# A nanobody against a cyanobacterial peptide ABC transporter substrate-binding protein

A methionine on one strand of the target, with two more methionines and a glutamine on neighbouring strands, marks the site studied here. The target is a peptide ABC transporter substrate-binding protein from Cyanophyceae, possibly just one domain of it.

Target sequence: MSQPDPSSIHLRHSAFLPAAKNPQPTEPAAESRELVQLMVIGSAQGIESTIQNLHLRGFAHINEWSLIMPHSSGKLMRVLTRWVQQQP

Starting nanobody: DVQLVESGGGLVQPGGSLRLSCAASESFLGYYIIAWYRQGPGEQRELVAVILISGDTHYADSVKGRFTISRDNAKNMVYLLMSNLRPEDTAVYYCNRAQPDPWGQGTQVTVSS

Computed backbone of the complex, before any changes:
Amino acid sequence: MSQPDPSSIHLRHSAFLPAAKNPQPTEPAAESRELVQLMVIGSAQGIESTIQNLHLRGFAHINEWSLIMPHSSGKLMRVLTRWVQQQP
Amino acid sequence: DVQLVESGGGLVQPGGSLRLSCAASESFLGYYIIAWYRQGPGEQRELVAVILISGDTHYADSVKGRFTISRDNAKNMVYLLMSNLRPEDTAVYYCNRAQPDPWGQGTQVTVSS
């Protein structure tokens, strides 16, 4: 049984901040973070398979990824954006 | 949630240029992937340009070389510069995140002699 499409419920606050202001004791101060992008480039089917696999591994929820978009290579892409801790 | 407002559309002759603007009222656009879409009469909405957080840009084949998407973080604006316009570019243009967000009102671009 498939789950409801989580990407349709994702829109609340900054979609690019994962679980954005869910405080984590180890979350860094804002000035020590950077935005990082992960791109999956390929066919629609290959992208979907990869994102599903990453979801099953607990890396990212399906609705954290952008919608499918053209890539300059002539393939398609979806993009995940994350704030990550910058080590001093 | 990000609320985006499109502006800058109008009537232009073939071969002309327009610059569309995308503004946010309460959110910094540099944190988002912003895309321009268009919908012509009786057509489905199609993505025409996207700018990533890195600044990288990507375009649909139909507009490559004629349209340029850009972002000005100081003004919190995203633009679509449309050059060498053709009648088939006539559409309502929308900016949105590349996410399932509600659409704004759009801005009408009409290319006609």

Every structure and binding effect here is a computed estimate, not a measurement. Numbering runs sequentially along each chain, not by an antibody scheme. Each candidate makes swaps in the incumbent, the best binder so far, and is compared with it.

## Q99K

Q: What does lysine do in place of Gln99, in the binder's CDR3?

A: The candidate underperforms in silico. Neither it nor the starting design has a reliable pose, so contacts cannot explain why.

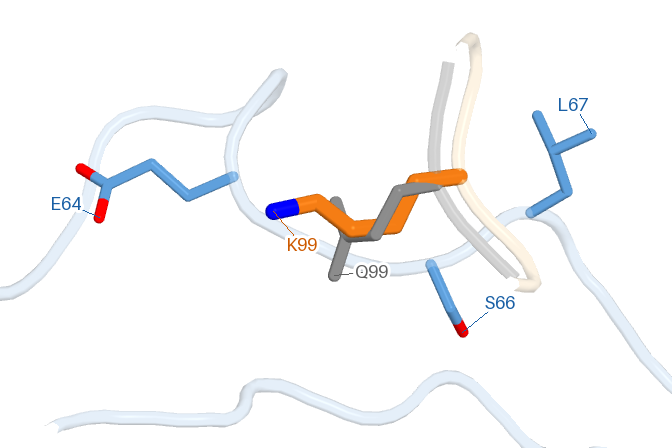
Q99K near target Glu64, Ser66 and Leu67, with the old binder laid onto the new pose (old side chain gray, new orange, target residues blue). These views use one predicted model apiece and draw its polar contacts as dashes; the description keeps to bonds found in a majority of the models.

## S54F

Q: How does an aromatic ring fare at Ser54 in CDR2?

A: It is predicted to bind much more tightly and becomes the incumbent. A defined pose emerges, with Phe54 against the target's Leu35 and Gln37. The broad ring plausibly covers strand surface that a small, polar serine cannot.

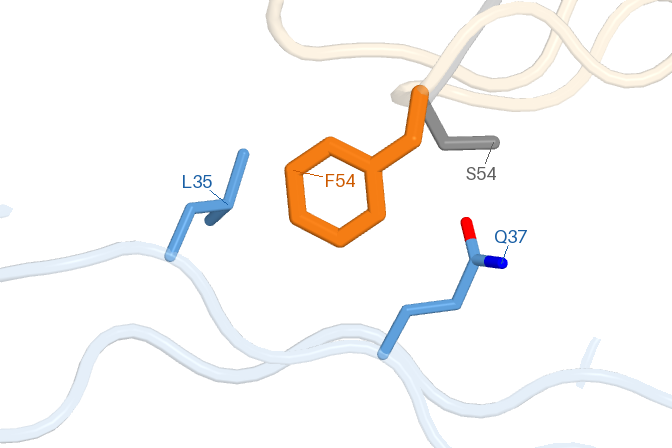
S54F beside target Leu35 and Gln37.

## A98G/P100G

Q: What happens when Ala98 and Pro100 in CDR3 both become glycine?

A: The pair is predicted to be advantageous and joins Phe54 in the incumbent. Position 98 keeps its backbone hydrogen bond to the backbone of target Leu67, while Gly100 only grazes that leucine, which proline rested against. Binder Gln99 gains a hydrogen bond to the target's Glu64 backbone. A more flexible loop may allow this, but neither swap can be credited separately.

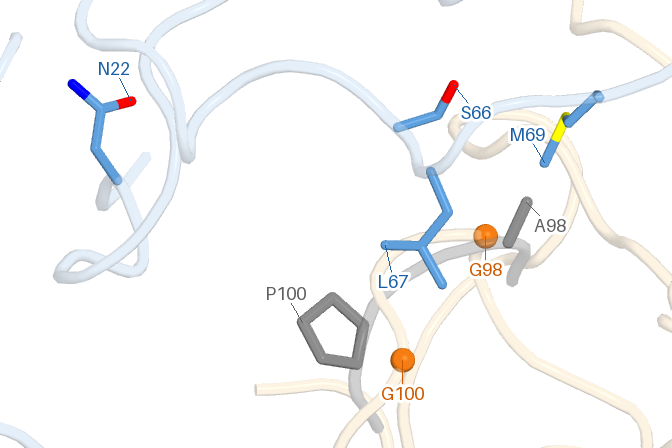
A98G/P100G near target Ser66, Leu67 and Met69.

## I33V/Y59V

Q: How do valines serve at Ile33 in CDR1 and Tyr59 in CDR2?

A: Predicted binding is much weaker. Ile33 packs against target Met69 and Val79, whereas the shorter valine only skims Val79 and Thr81. Position 59 loses its faint touch on target Pro70, though binder His58 gains packing on target Ser72. Lost hydrophobic contact at 33 is a plausible but unisolated cause.

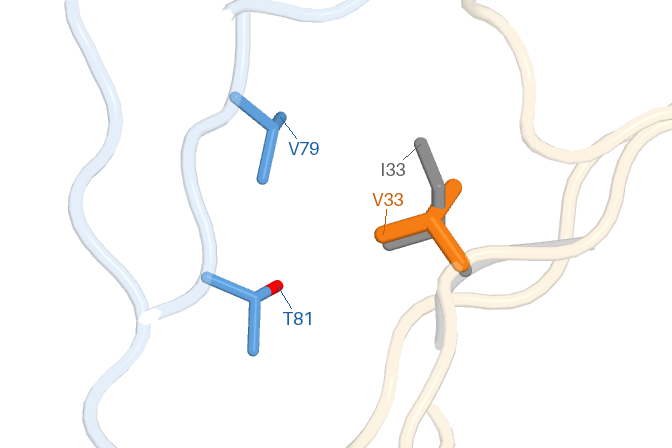
I33V near target Val79 and Thr81, with the old binder laid onto the new pose.

## F54I

Q: Can isoleucine stand in for Phe54 in CDR2?

A: The swap is predicted to be highly damaging. Isoleucine hardly reaches target Gln37, where the ring rested. The binder's Leu52 and Ile53 also lose their packing on target Met77 and Thr81, respectively, suggesting that the ring helps seat the whole loop.

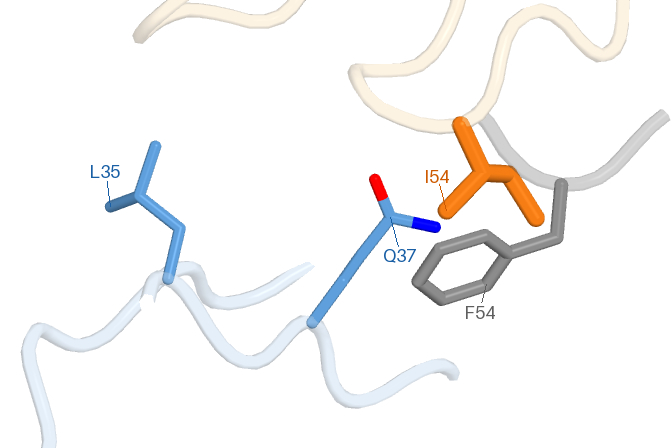
F54I beside target Leu35 and Gln37.

## L52H/Q99L

Q: What follows from histidine at 52 in CDR2 and leucine at 99 in CDR3?

A: The candidate badly underperforms in silico and has no dependable pose. Leu52 lies against target Gln37, Met39 and Met77, a largely greasy patch that may suit histidine poorly. Leucine's side chain cannot make a hydrogen bond like Gln99's to the target's Glu64 backbone. Either swap could be responsible.

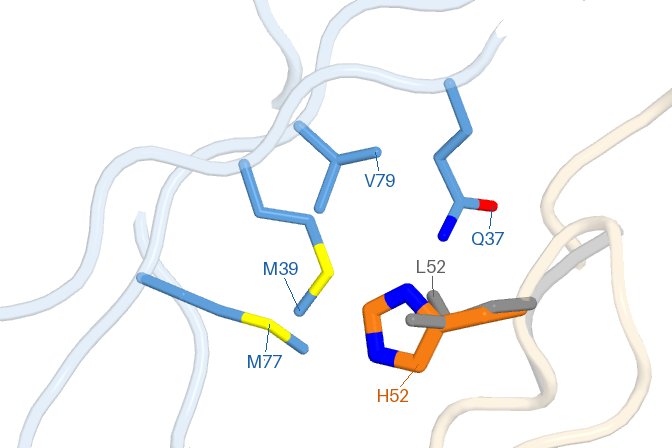
L52H near target Gln37, Met39 and Met77, with the variant laid onto the earlier pose.

## A35V

Q: What does a larger side chain do at the binder's Ala35, in CDR1?

A: It is predicted to bind more weakly. Alanine and valine both just brush target Met69, and binder His58 gains packing on target Ser72. These contacts do not explain the loss.

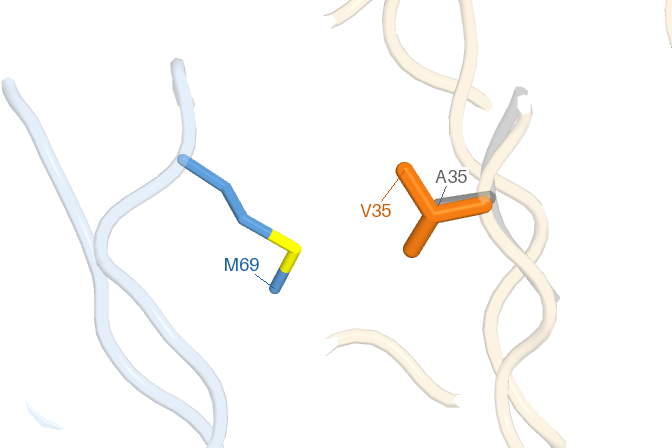
A35V beside target Met69.

## F54V/G100A

Q: How does valine at 54 in CDR2 fare with alanine at 100 in CDR3?

A: Together they are predicted to be very damaging, and the pose becomes uncertain. Gly100 scarcely meets target Leu67, while Phe54 covers target Gln37. Given F54I, losing the ring is the likelier cause, though alanine may contribute.

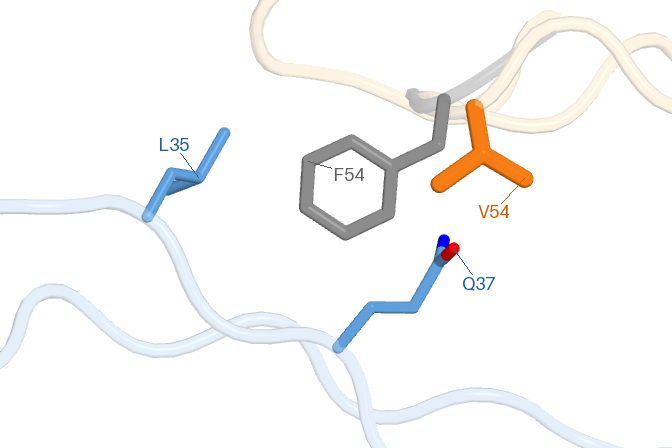
F54V near target Leu35 and Gln37.

## G98V

Q: What happens when Gly98 in CDR3 acquires a valine side chain?

A: The candidate is predicted to bind far more weakly. Valine keeps the backbone bond to target Leu67 and adds packing on target Ser66, Leu67 and Met69. However, the pose shifts: the binder's framework Leu47 leaves Met69, and its Gln99 loses the bond to target Glu64. The added bulk apparently displaces better contacts than it makes.

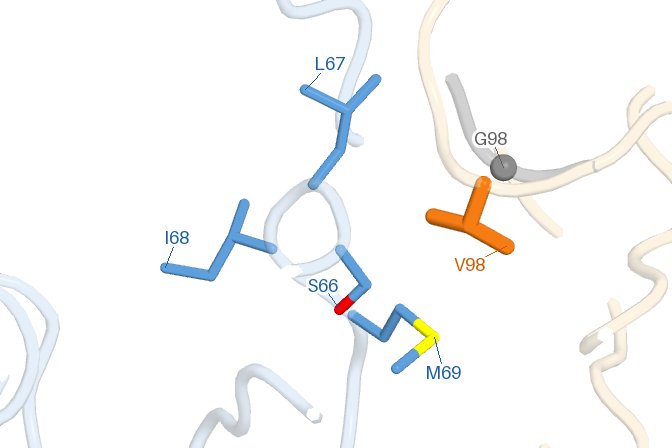
G98V among target Ser66, Leu67 and Met69, with the old binder laid onto the new pose.

## I53R/H58T

Q: How does CDR2 respond to arginine at 53 and threonine at 58?

A: The pair falls far short in silico, with no trustworthy pose. In the incumbent, Ile53 packs on target Leu35, Gln37 and Thr81, and its backbone hydrogen-bonds to Gln37. His58 lies against target His71 and Met77 and bonds to the Ser72 backbone. Arginine's charge may be misplaced, or threonine too short; their effects are not separable.

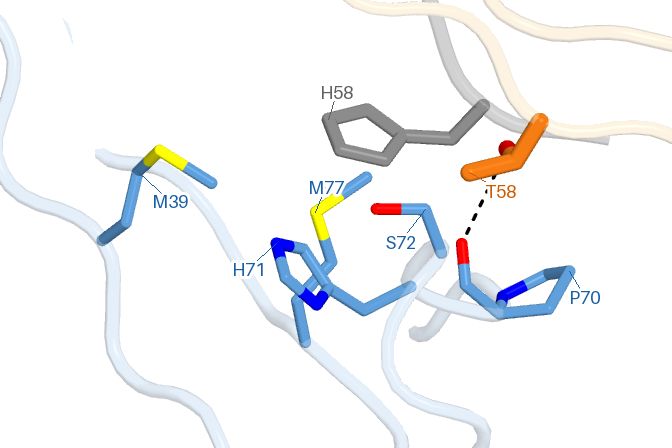
H58T near target His71, Ser72 and Met77.

## H58Y/Q99R

Q: What do tyrosine at 58 in CDR2 and arginine at 99 in CDR3 bring?

A: Much weaker binding is predicted. Tyr58 packs on target Met39, His71, Ser72 and Met77 but lacks histidine's bond to the Ser72 backbone. Arg99 merely grazes target Glu64 and Ser66, losing glutamine's bond despite a charge that complements glutamate. Binder Leu52 also trades target Met77 for Val79. Wider packing does not seem to repay the lost hydrogen bonds.

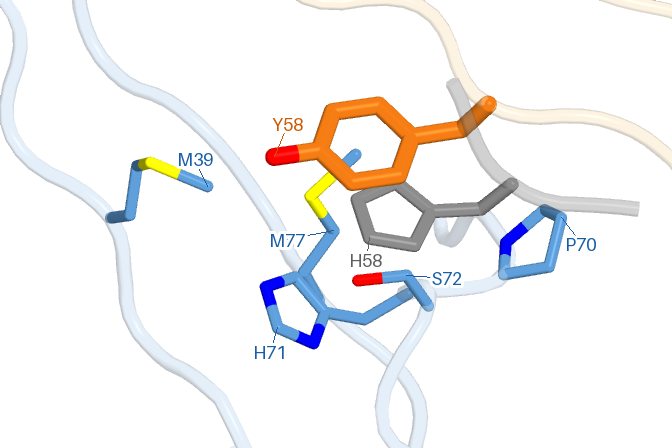
H58Y among target Met39, His71, Ser72 and Met77.

## V50L

Q: How does leucine compare with Val50 in CDR2?

A: Leucine is predicted to be strongly damaging. It keeps valine's packing on target Met69 and also reaches Met77. Crowding is possible, but the contacts show no clear cause.

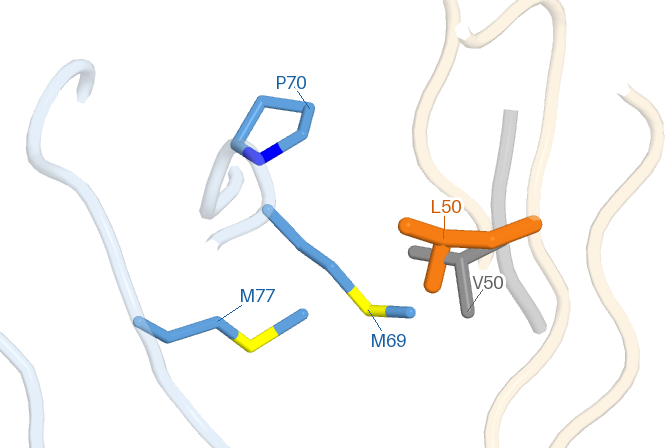
V50L beside target Met69 and Met77.

## F54M

Q: Can a flexible methionine replace Phe54 in CDR2?

A: It underperforms in silico, though less severely than isoleucine. Met54 makes no lasting contact with the target, giving up Gln37, and binder Ile53 loses its packing on target Thr81. Hydrophobicity without a flat ring appears insufficient.

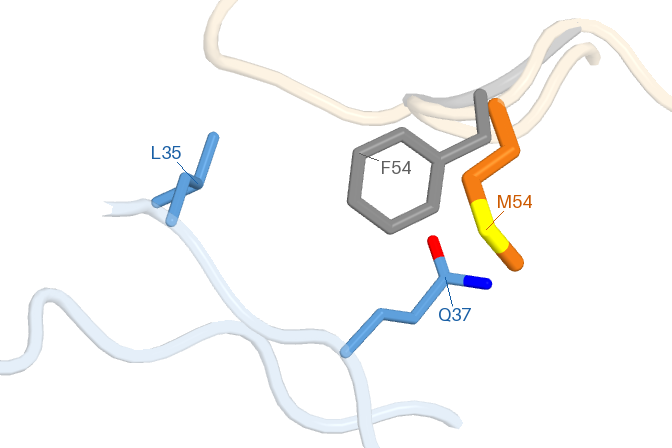
F54M near target Leu35 and Gln37.

## V50L/G98I

Q: What comes of pairing leucine at 50 in CDR2 with isoleucine at 98 in CDR3?

A: The candidate is predicted to bind much more weakly, without a settled pose. Val50 sits on target Met69, and Gly98 bonds to the target's Leu67 backbone. V50L alone is already costly in the predictions, and isoleucine may add the crowding inferred for G98V.

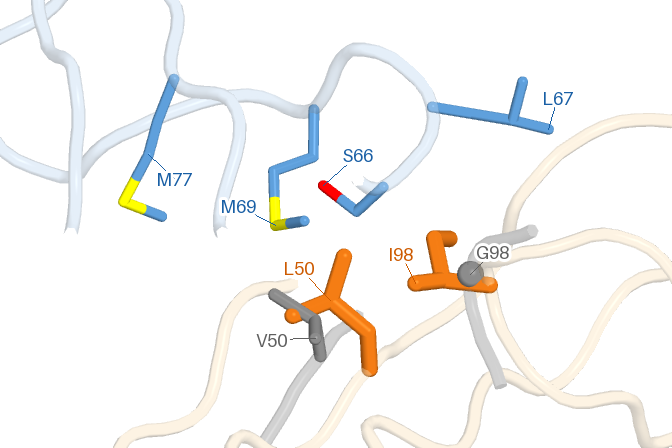
V50L/G98I near target Ser66, Leu67, Met69 and Met77.

## L52I/F54S

Q: What if CDR2 takes isoleucine at 52 and returns to serine at 54?

A: This is predicted to be severely damaging, and no reliable pose remains. Both original residues lie against target Gln37, with Leu52 also on Met39 and Met77. Removing the ring could suffice, so little can be concluded about Ile52.

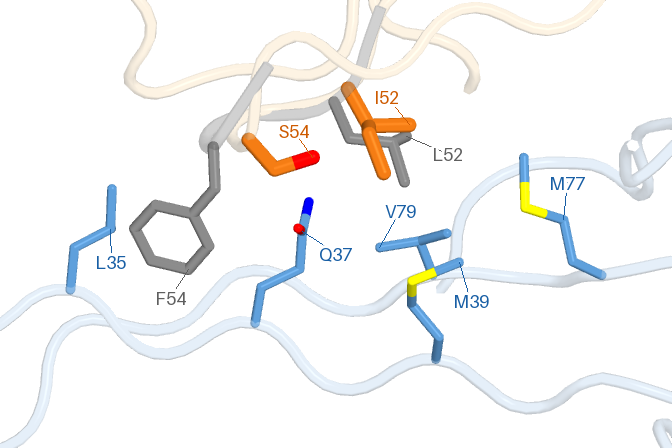
L52I/F54S near target Leu35, Gln37, Met39 and Met77.

## I33L/H58Y

Q: How does leucine at 33 in CDR1 combine with tyrosine at 58 in CDR2?

A: Predicted binding is weaker. Leu33 preserves isoleucine's packing on target Met69 and Val79. Tyr58 rests on target His71, Ser72 and Met77 but again lacks the hydrogen bond to Ser72, a plausible though unproven cause.

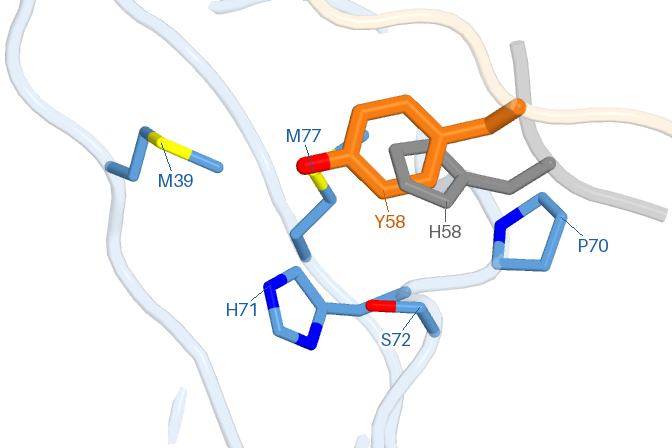
H58Y beside target His71, Ser72 and Met77.

## Y59F

Q: Does the hydroxyl of Tyr59 in CDR2 matter?

A: Its removal is predicted to be tolerated, with essentially no change, and the incumbent stays. Either ring only brushes target Pro70, so the hydroxyl appears to contribute little.

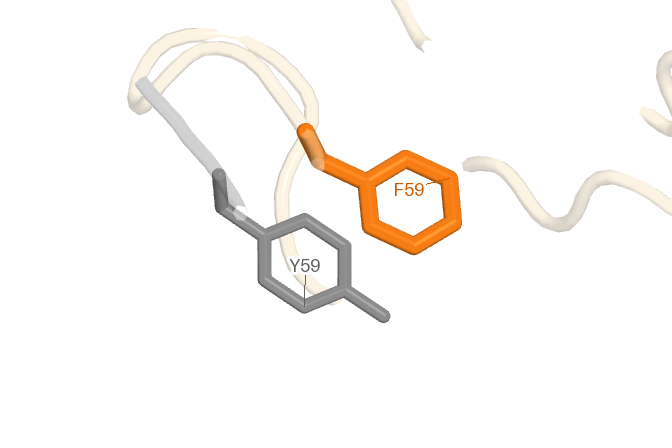
Y59F, with no target residue close enough to be drawn.

## I33H

Q: What does histidine do in place of Ile33 in CDR1?

A: It underperforms heavily in silico. His33 keeps target Val79 but loses Met69. Binder Ile53 loses its bond to target Gln37 and its packing on Thr81, and binder Phe54 also leaves Gln37. A polar ring on this hydrophobic patch seems to unsettle neighbouring CDR2.

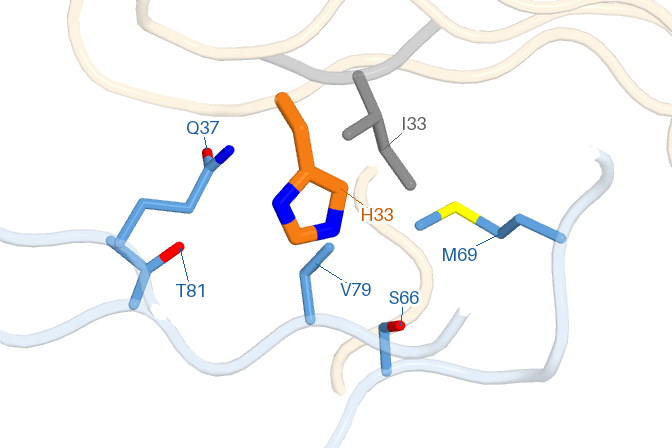
I33H near target Gln37, Met69, Val79 and Thr81.

## The best design

The best design carries S54F/A98G/P100G. It has a confidently modelled interface and is predicted to bind far more tightly than the start.

Final nanobody: DVQLVESGGGLVQPGGSLRLSCAASESFLGYYIIAWYRQGPGEQRELVAVILIFGDTHYADSVKGRFTISRDNAKNMVYLLMSNLRPEDTAVYYCNRGQGDPWGQGTQVTVSS

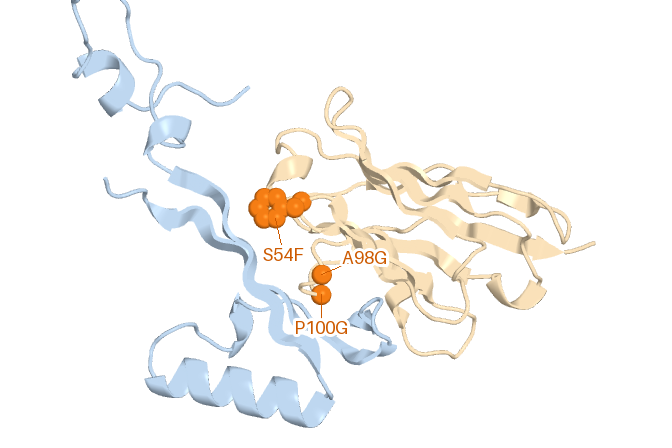
The final complex, with the target pale blue, the binder pale orange and the changed side chains as orange spheres.

## What this target wants

The predictions favor a closely fitted hydrophobic surface over the target's strands. Binder Ile33, Leu47 and Val50 gather around target Met69, Leu52 covers Gln37, Met39 and Met77, and Tyr31, never varied, rests on Leu35 and Trp83. The clearest preference is for phenylalanine at binder position 54, which joins Ile53 over target Gln37.

Hydrogen bonds to the target's backbone complete the modelled interface: binder His58 to Ser72, Gly98 to Leu67 and Gln99 to Glu64. The predictions favor keeping those polar side chains at 58 and 99, with glycines at 98 and 100, although most of this evidence comes from paired swaps. Position 59 accepts tyrosine or phenylalanine.

They disfavor histidine at binder position 33, aliphatic or small replacements at 54, and extra bulk at 35, 50 or 98. At 50 and 98, a larger side chain touches more of the target yet is predicted to bind much more weakly.